Mutating a minibinder against a type VII secretion target from Micromonosporaceae

Target sequence: MTLKAAIDALHTDATTWDETSGVLSRAAEEANALTLTEGQLSWASRPTGLLDTYAEIQAKVGALLAQGAQTHAELARTLDQVATAYERDDEQAAARLGGVWDVRD

Starting binder: LEELEEFLDELPDLWEELKGADPDSDEARELAVEISEESAEILESELEEFLEENEDDDDDDVEAIVEFFEVVIDAFLEALEKFQAAMAAHS

Here is the predicted structure of the unmutated complex.
Amino acid sequence: MTLKAAIDALHTDATTWDETSGVLSRAAEEANALTLTEGQLSWASRPTGLLDTYAEIQAKVGALLAQGAQTHAELARTLDQVATAYERDDEQAAARLGGVWDVRD
Amino acid sequence: LEELEEFLDELPDLWEELKGADPDSDEARELAVEISEESAEILESELEEFLEENEDDDDDDVEAIVEFFEVVIDAFLEALEKFQAAMAAHS
């Protein structure tokens, strides 16, 4: 396994987490726009109480989507930081070889 | 509906478990798949029940609830597909 291949794999993994974060974040925004509001719930005095129950669930789902998006973004950031650290180590090794050869790590 | 509420109470803990996992591991990817798959399955079950109870109701509130569930289910299914593709690349 080459260092370049490891860095490429980290970037690919980070992209998966980041794209998933975007999906969940957009869903949270769309879900919030679709969540029944107090004005829409003026008919929530309907005998069933069904819409009151779903409004509560909708709010909770929206919050959990945003929380999931944040979790995925943090994991993506972690992988990007690892990839960046590897890139810096490689650049430092290349700089040393450019002036005088040296052993990596 | 009770099953959905129970899952939503557990989901914060699942997100925290995922946050603590190594994002470069198969374990983290498997957990992400499990969370998205379970979320979609429970939401699909709830939507099916809602439609059965309201199948002849064309009220704007009913339609808004249906669209809400569809948006969220589609999001979890898309998330699931991203990680299934990533895991397949490692097999």

All structures and changes in binding described here were computed predictions, not laboratory measurements.

The first variant was D61E, near the start of the binder's third helix, where the aspartate touched the target's L36 and L51 and formed a salt bridge with R46. Predicted binding was unchanged. The longer glutamate gave up the salt bridge but reached the target's W43, perhaps an even trade. The starting design remained the parent.

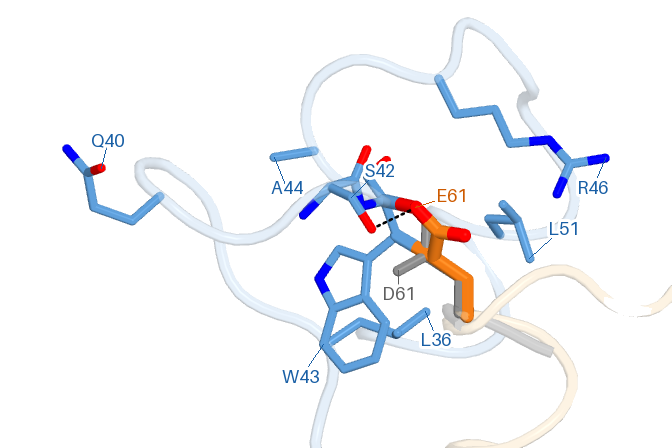
D61E near the target's L36, W43, R46 and L51, with the old side chain gray, the new one orange and target residues blue. Dashes in these pictures mark polar contacts in a single prediction; the text follows the consensus of the predictions, so the two can differ.

In E5Y+P12V+V71M, the first-helix residues E5 and P12 had rested against the target's I57 and L64, respectively, and V71 against its E30 and L34. The variant was predicted to bind about as well as the parent and was set aside. Tyrosine added the target's K60, valine kept L64, and methionine exchanged L34 for A27 and A31, apparently rearranging contacts without net benefit.

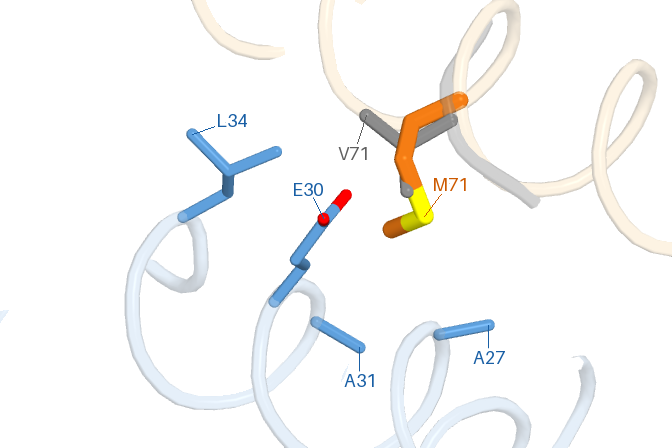
V71M with the target's A27, E30, A31 and L34.

A64T replaced a third-helix alanine that only grazed the target's loop residues L34 and L36. This variant was expected to be a stronger binder and became the parent. Threonine settled against both leucines, its branched side chain probably filling space that alanine had left empty. Nearby, the binder's D61 gained a hydrogen bond to the backbone of the target's T37.

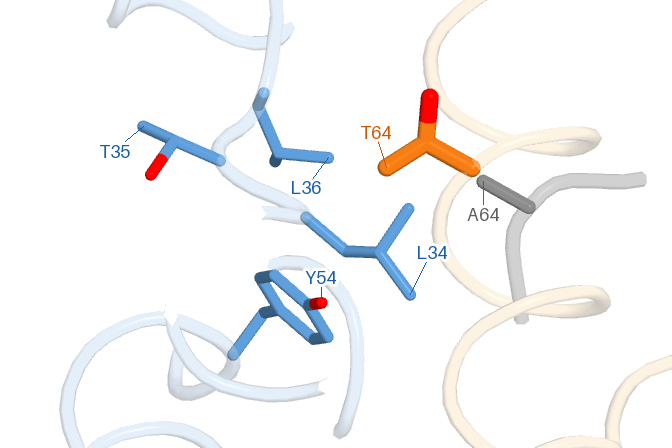
A64T beside the target's L34, T35, L36 and Y54.

F69M altered a third-helix phenylalanine that now lay against the target's L50. Predicted binding was reduced, and the mutation was dropped. Methionine made no lasting contact with the target, suggesting that a flexible chain could not stand in for the broad, rigid ring.

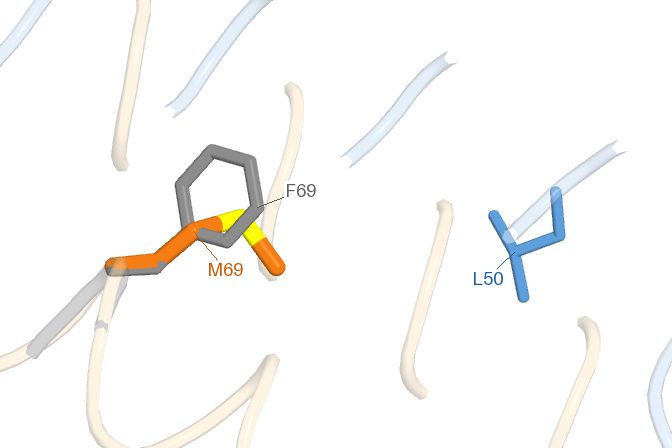
F69M and the target's L50.

Farther along that helix, K82L replaced a lysine that lay across the target's E19 and T20 and paired with the charge of E19. Predicted binding held level, and the parent stayed. Leucine still touched both residues, so the salt bridge seemed dispensable when a nonpolar chain covered the same surface.

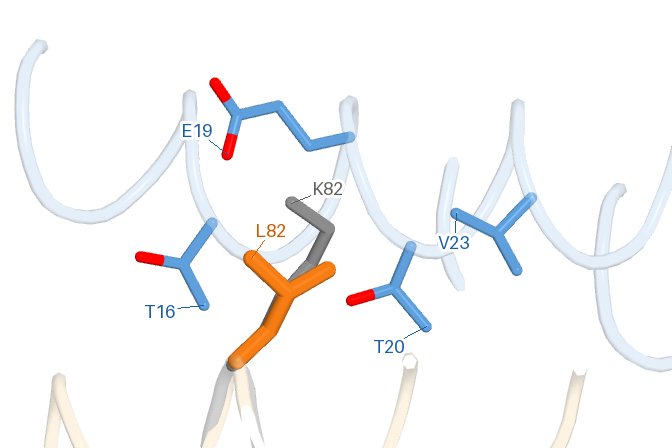
K82L with the target's T16, E19, T20 and V23.

F76I changed a phenylalanine that reached from the middle of the third helix to the target's L24 and L65. The result was a poorer predicted binder, which was discarded. Isoleucine held neither contact. Although hydrophobic, it was probably too short to reach these leucines.

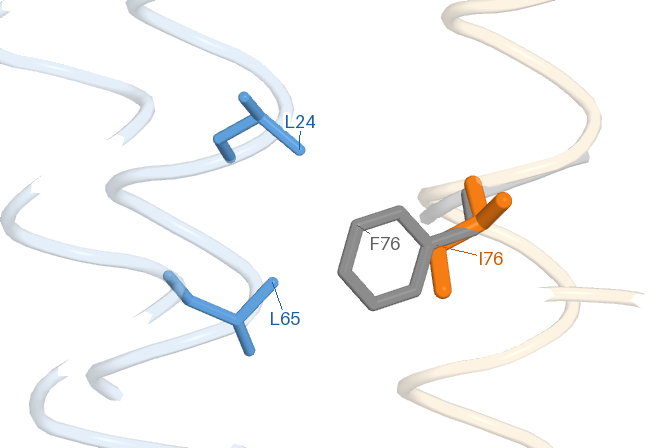
F76I with the target's L24 and L65.

Next came K19M+E53D+A75L. The binder's K19 had formed a salt bridge with the target's E74, E53 had no regular partner, and A75 just brushed the target's V23 and A27. Predicted binding was sharply reduced, and the set was rejected. Methionine touched the target's T71 and E74 without the charge pairing, D53 made no contact, and leucine pressed against V23, L24, A27 and L65. Crowding at position 75 or the lost salt bridge could have been responsible.

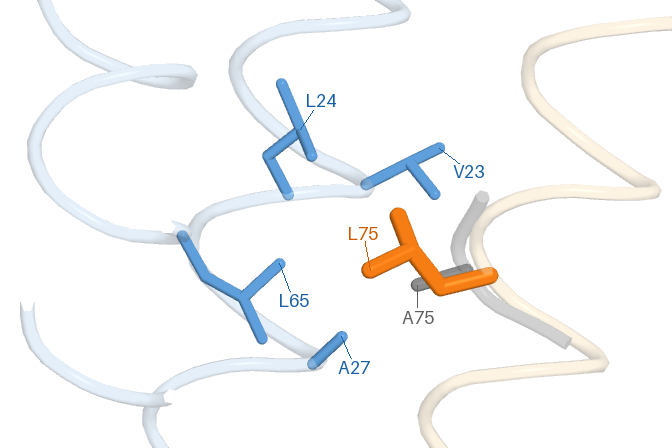
A75L among the target's V23, L24, A27 and L65.

In L1F+P23S+F50L, the terminal leucine had touched the target's G49, and F50 its L50 and L51. P23, in the binder's first loop, had nestled among the target's W17, L75, T78 and L79, with a backbone hydrogen bond to W17. The combination was predicted to impair binding and was not kept. F1 reached the target's L50, T53 and I57, but S23 and L50 of the binder both lost contact, which plausibly outweighed that gain.

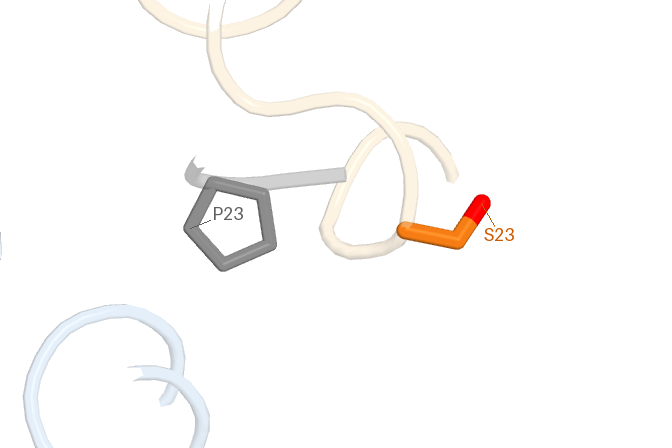
P23S, with the old binder overlaid on the new pose and no target residue near enough to draw.

D22S+D24A+F68I combined two loop mutations with one in the third helix. D22 had no steady partner, D24 touched the target's L79 near the like-charged D13, and F68 sat among the target's A31, L34, Y54, I57, Q58 and V61. This was a far poorer predicted binder and was abandoned. It could not be placed reliably on the target, so its contacts offered no explanation. Losing the well-surrounded F68 ring was a natural suspect, though it was not tested alone.

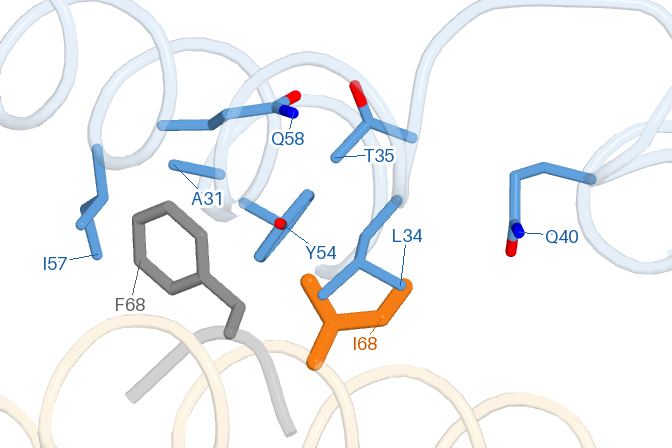
F68I with the target's A31, L34, Y54, I57 and Q58.

K19Y+D60F+E67I replaced the lysine paired with the target's E74, an aspartate that skimmed its T37, and a glutamate lying against its L34. Predicted binding fell steeply, and the parent was retained. No trustworthy binding arrangement emerged. Three charged side chains had become largely hydrophobic, but the cause could not be traced to any one.

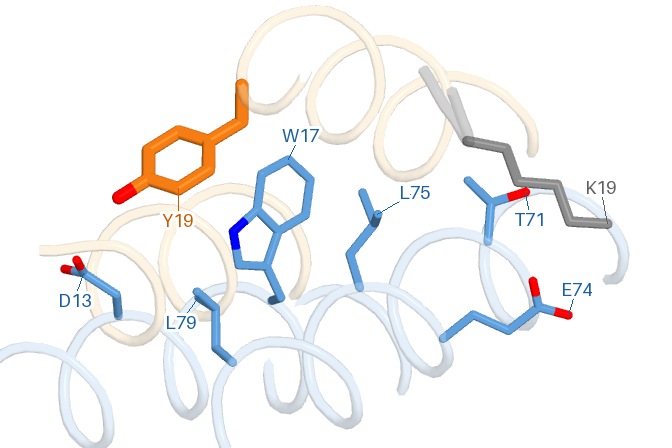
K19Y, with the variant overlaid on the earlier design's pose, near the target's W17, T71, E74 and L75.

For D9E+L11E+A28L, the binder's original residues had made a salt bridge to the target's K60, a nonpolar contact with L64 and a contact with W17, respectively. The variant was expected to be a much weaker binder and went no further. E9 lost the salt bridge, E11 put a charge beside L64, and L28 still met W17. The charge on a hydrophobic surface may have been costly, as may the extra bulk beside the tryptophan.

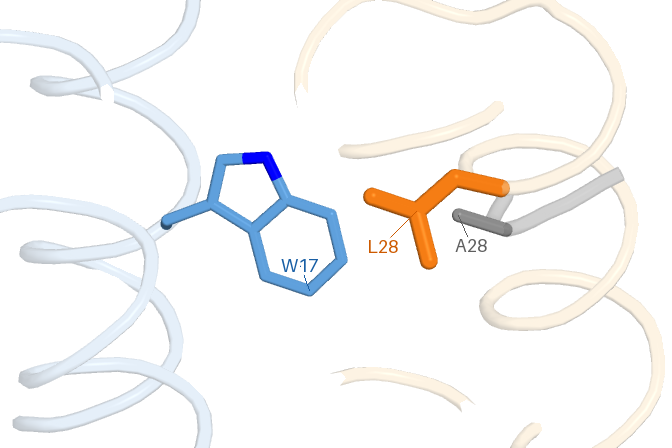
A28L against the target's W17.

L18Q made a polar substitution in the first helix, where leucine had touched the target's W17, T71 and L75. Predicted binding was essentially unaffected, and the parent stood. Glutamine kept W17 and T71 while losing L75, suggesting some tolerance for polarity here. The hydrogen bond from the binder's D61 to the target's T37 also vanished, so it was probably not essential.

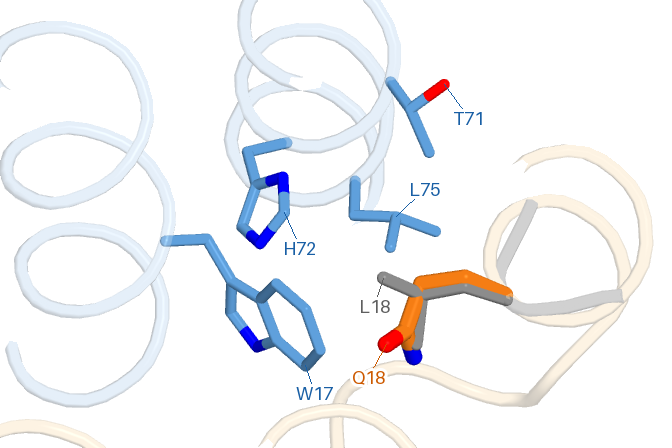
L18Q with the target's W17, T71, H72 and L75.

In D24Y+E53H+F76I, D24 had sat by the target's L79 and D13, E53 had lacked a partner, and F76 had met the target's L24 and L65. These mutations were predicted to impair binding severely and were dropped. Tyrosine touched the target's L10 and L79, H53 and I76 made no stable contact, and the binder's P23 slipped off the target's W17. F76I probably contributed, given its earlier result, but the larger loss suggested a further cost from the others.

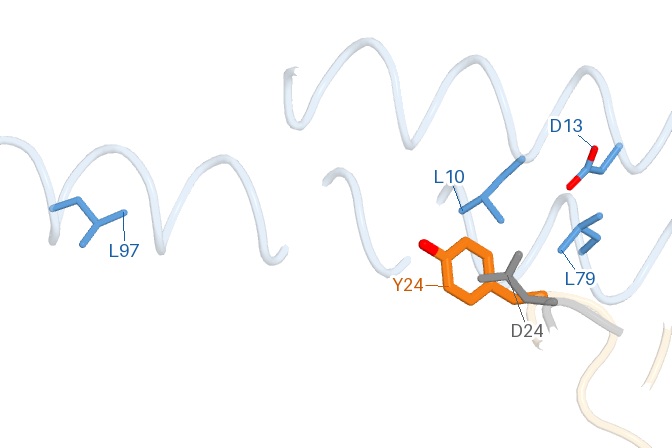
D24Y with the target's L10, D13 and L79.

F50H+D57L+F69P removed two phenylalanines that touched the target's L50, with F50 also meeting L51, and a loop aspartate with no steady contact. Predicted binding was greatly reduced, so the parent remained. L57 reached the target's L50, but histidine hardly did and proline lost contact. Giving up the F69 ring had already proved unfavorable, and proline may also have distorted the helix.

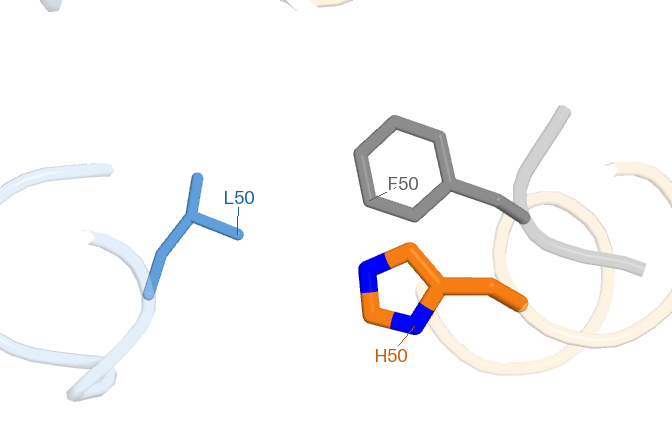
F50H near the target's L50, with the old binder overlaid on the new pose.

D61E+F83M+A86M changed both ends of the third helix. D61 had touched the target's L36 and bonded to the T37 backbone, F83 had contacted its T16, W17, T20 and H72, and A86 had scarcely reached T16. Predicted binding was improved, and this variant became the parent. E61 kept L36 and hydrogen-bonded to the target's S42, M83 kept all but H72, and M86 extended over D13, T16 and W17. Since D61E had been neutral in the starting design, better coverage by the methionines was a plausible explanation, although neither was tested separately.

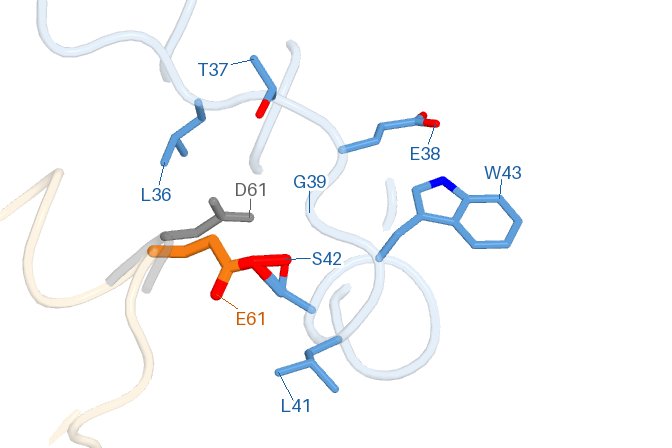
D61E beside the target's L36, T37, S42 and W43.

E67D+V72F+E78Y involved third-helix residues that touched, in turn, the target's L34, its V61 and L65, and its V23. The variant was expected to bind far more weakly and was rejected. Each new residue kept the same partners, while the binder's K82 drew away from the target's E19 and T20. The contacts explained little, though phenylalanine may have been too large for the valine's site.

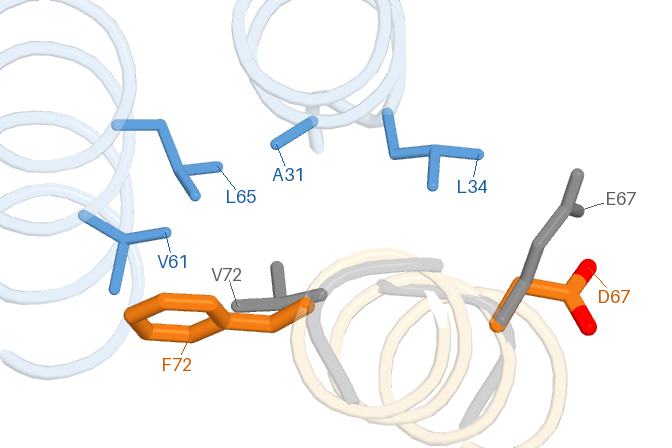
V72F and E67D with the target's A31, L34, V61 and L65.

In A32S+E34S+K82L, the second-helix A32 had rested on the target's W17, E34 had no regular contact, and K82 had paired with the target's E19. Predicted binding showed no real change, and the parent was kept. S32 retained W17 and added a hydrogen bond to the target's H72, S34 made no contact, and L82 again covered E19 and T20 without a salt bridge. The new hydrogen bond brought no evident net gain.

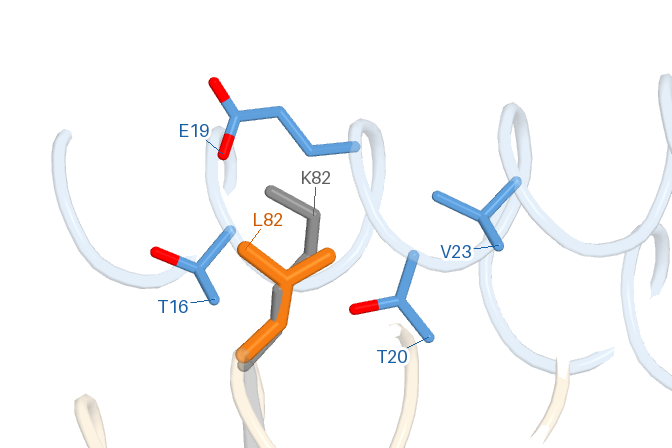
K82L beside the target's T16, E19, T20 and V23.

The best design carried D61E+A64T+F83M+A86M. It was expected to be a much stronger binder than the starting design, and its interface was modelled with confidence.

Final binder: LEELEEFLDELPDLWEELKGADPDSDEARELAVEISEESAEILESELEEFLEENEDDDDDEVETIVEFFEVVIDAFLEALEKMQAMMAAHS

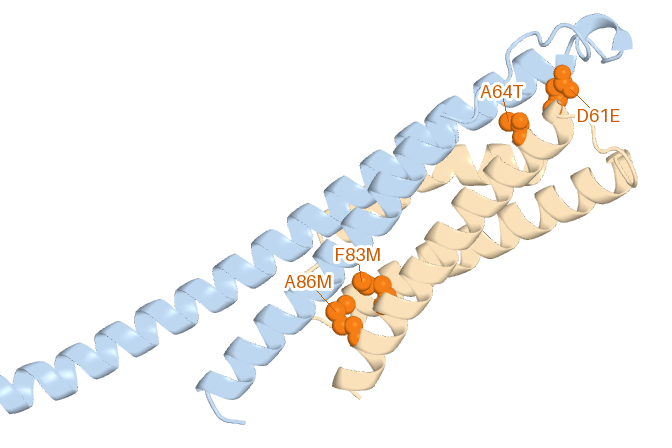
The final complex, with the target pale blue, the binder pale orange and side chains that differ from the start shown as orange spheres.

Overall, the predictions favored a largely hydrophobic interface with side chains sized to their sites. Single mutations supported threonine at binder position 64, against the target's L34 and L36, and phenylalanine at 76, against its L24 and L65. Phenylalanine was also preferred at 69, although it had no steady target contact in the final model. Methionines at 83 and 86, over the target's T16 and W17, were favored as a set with glutamate at 61. The binder's F68, L8 and W15 made broad contacts along the target helix running from Y54 to H72, but none was tested alone. Position 82 accepted lysine or leucine, and 18 accepted leucine or glutamine.

The predictions argued against replacing F69 with methionine or F76 with isoleucine. Less certainly, because the mutations came in groups, they discouraged shrinking F68, enlarging A28, V72 or A75, placing a charge at 11, putting proline in the third helix, and giving up P23 or the salt bridge from K19 to the target's E74.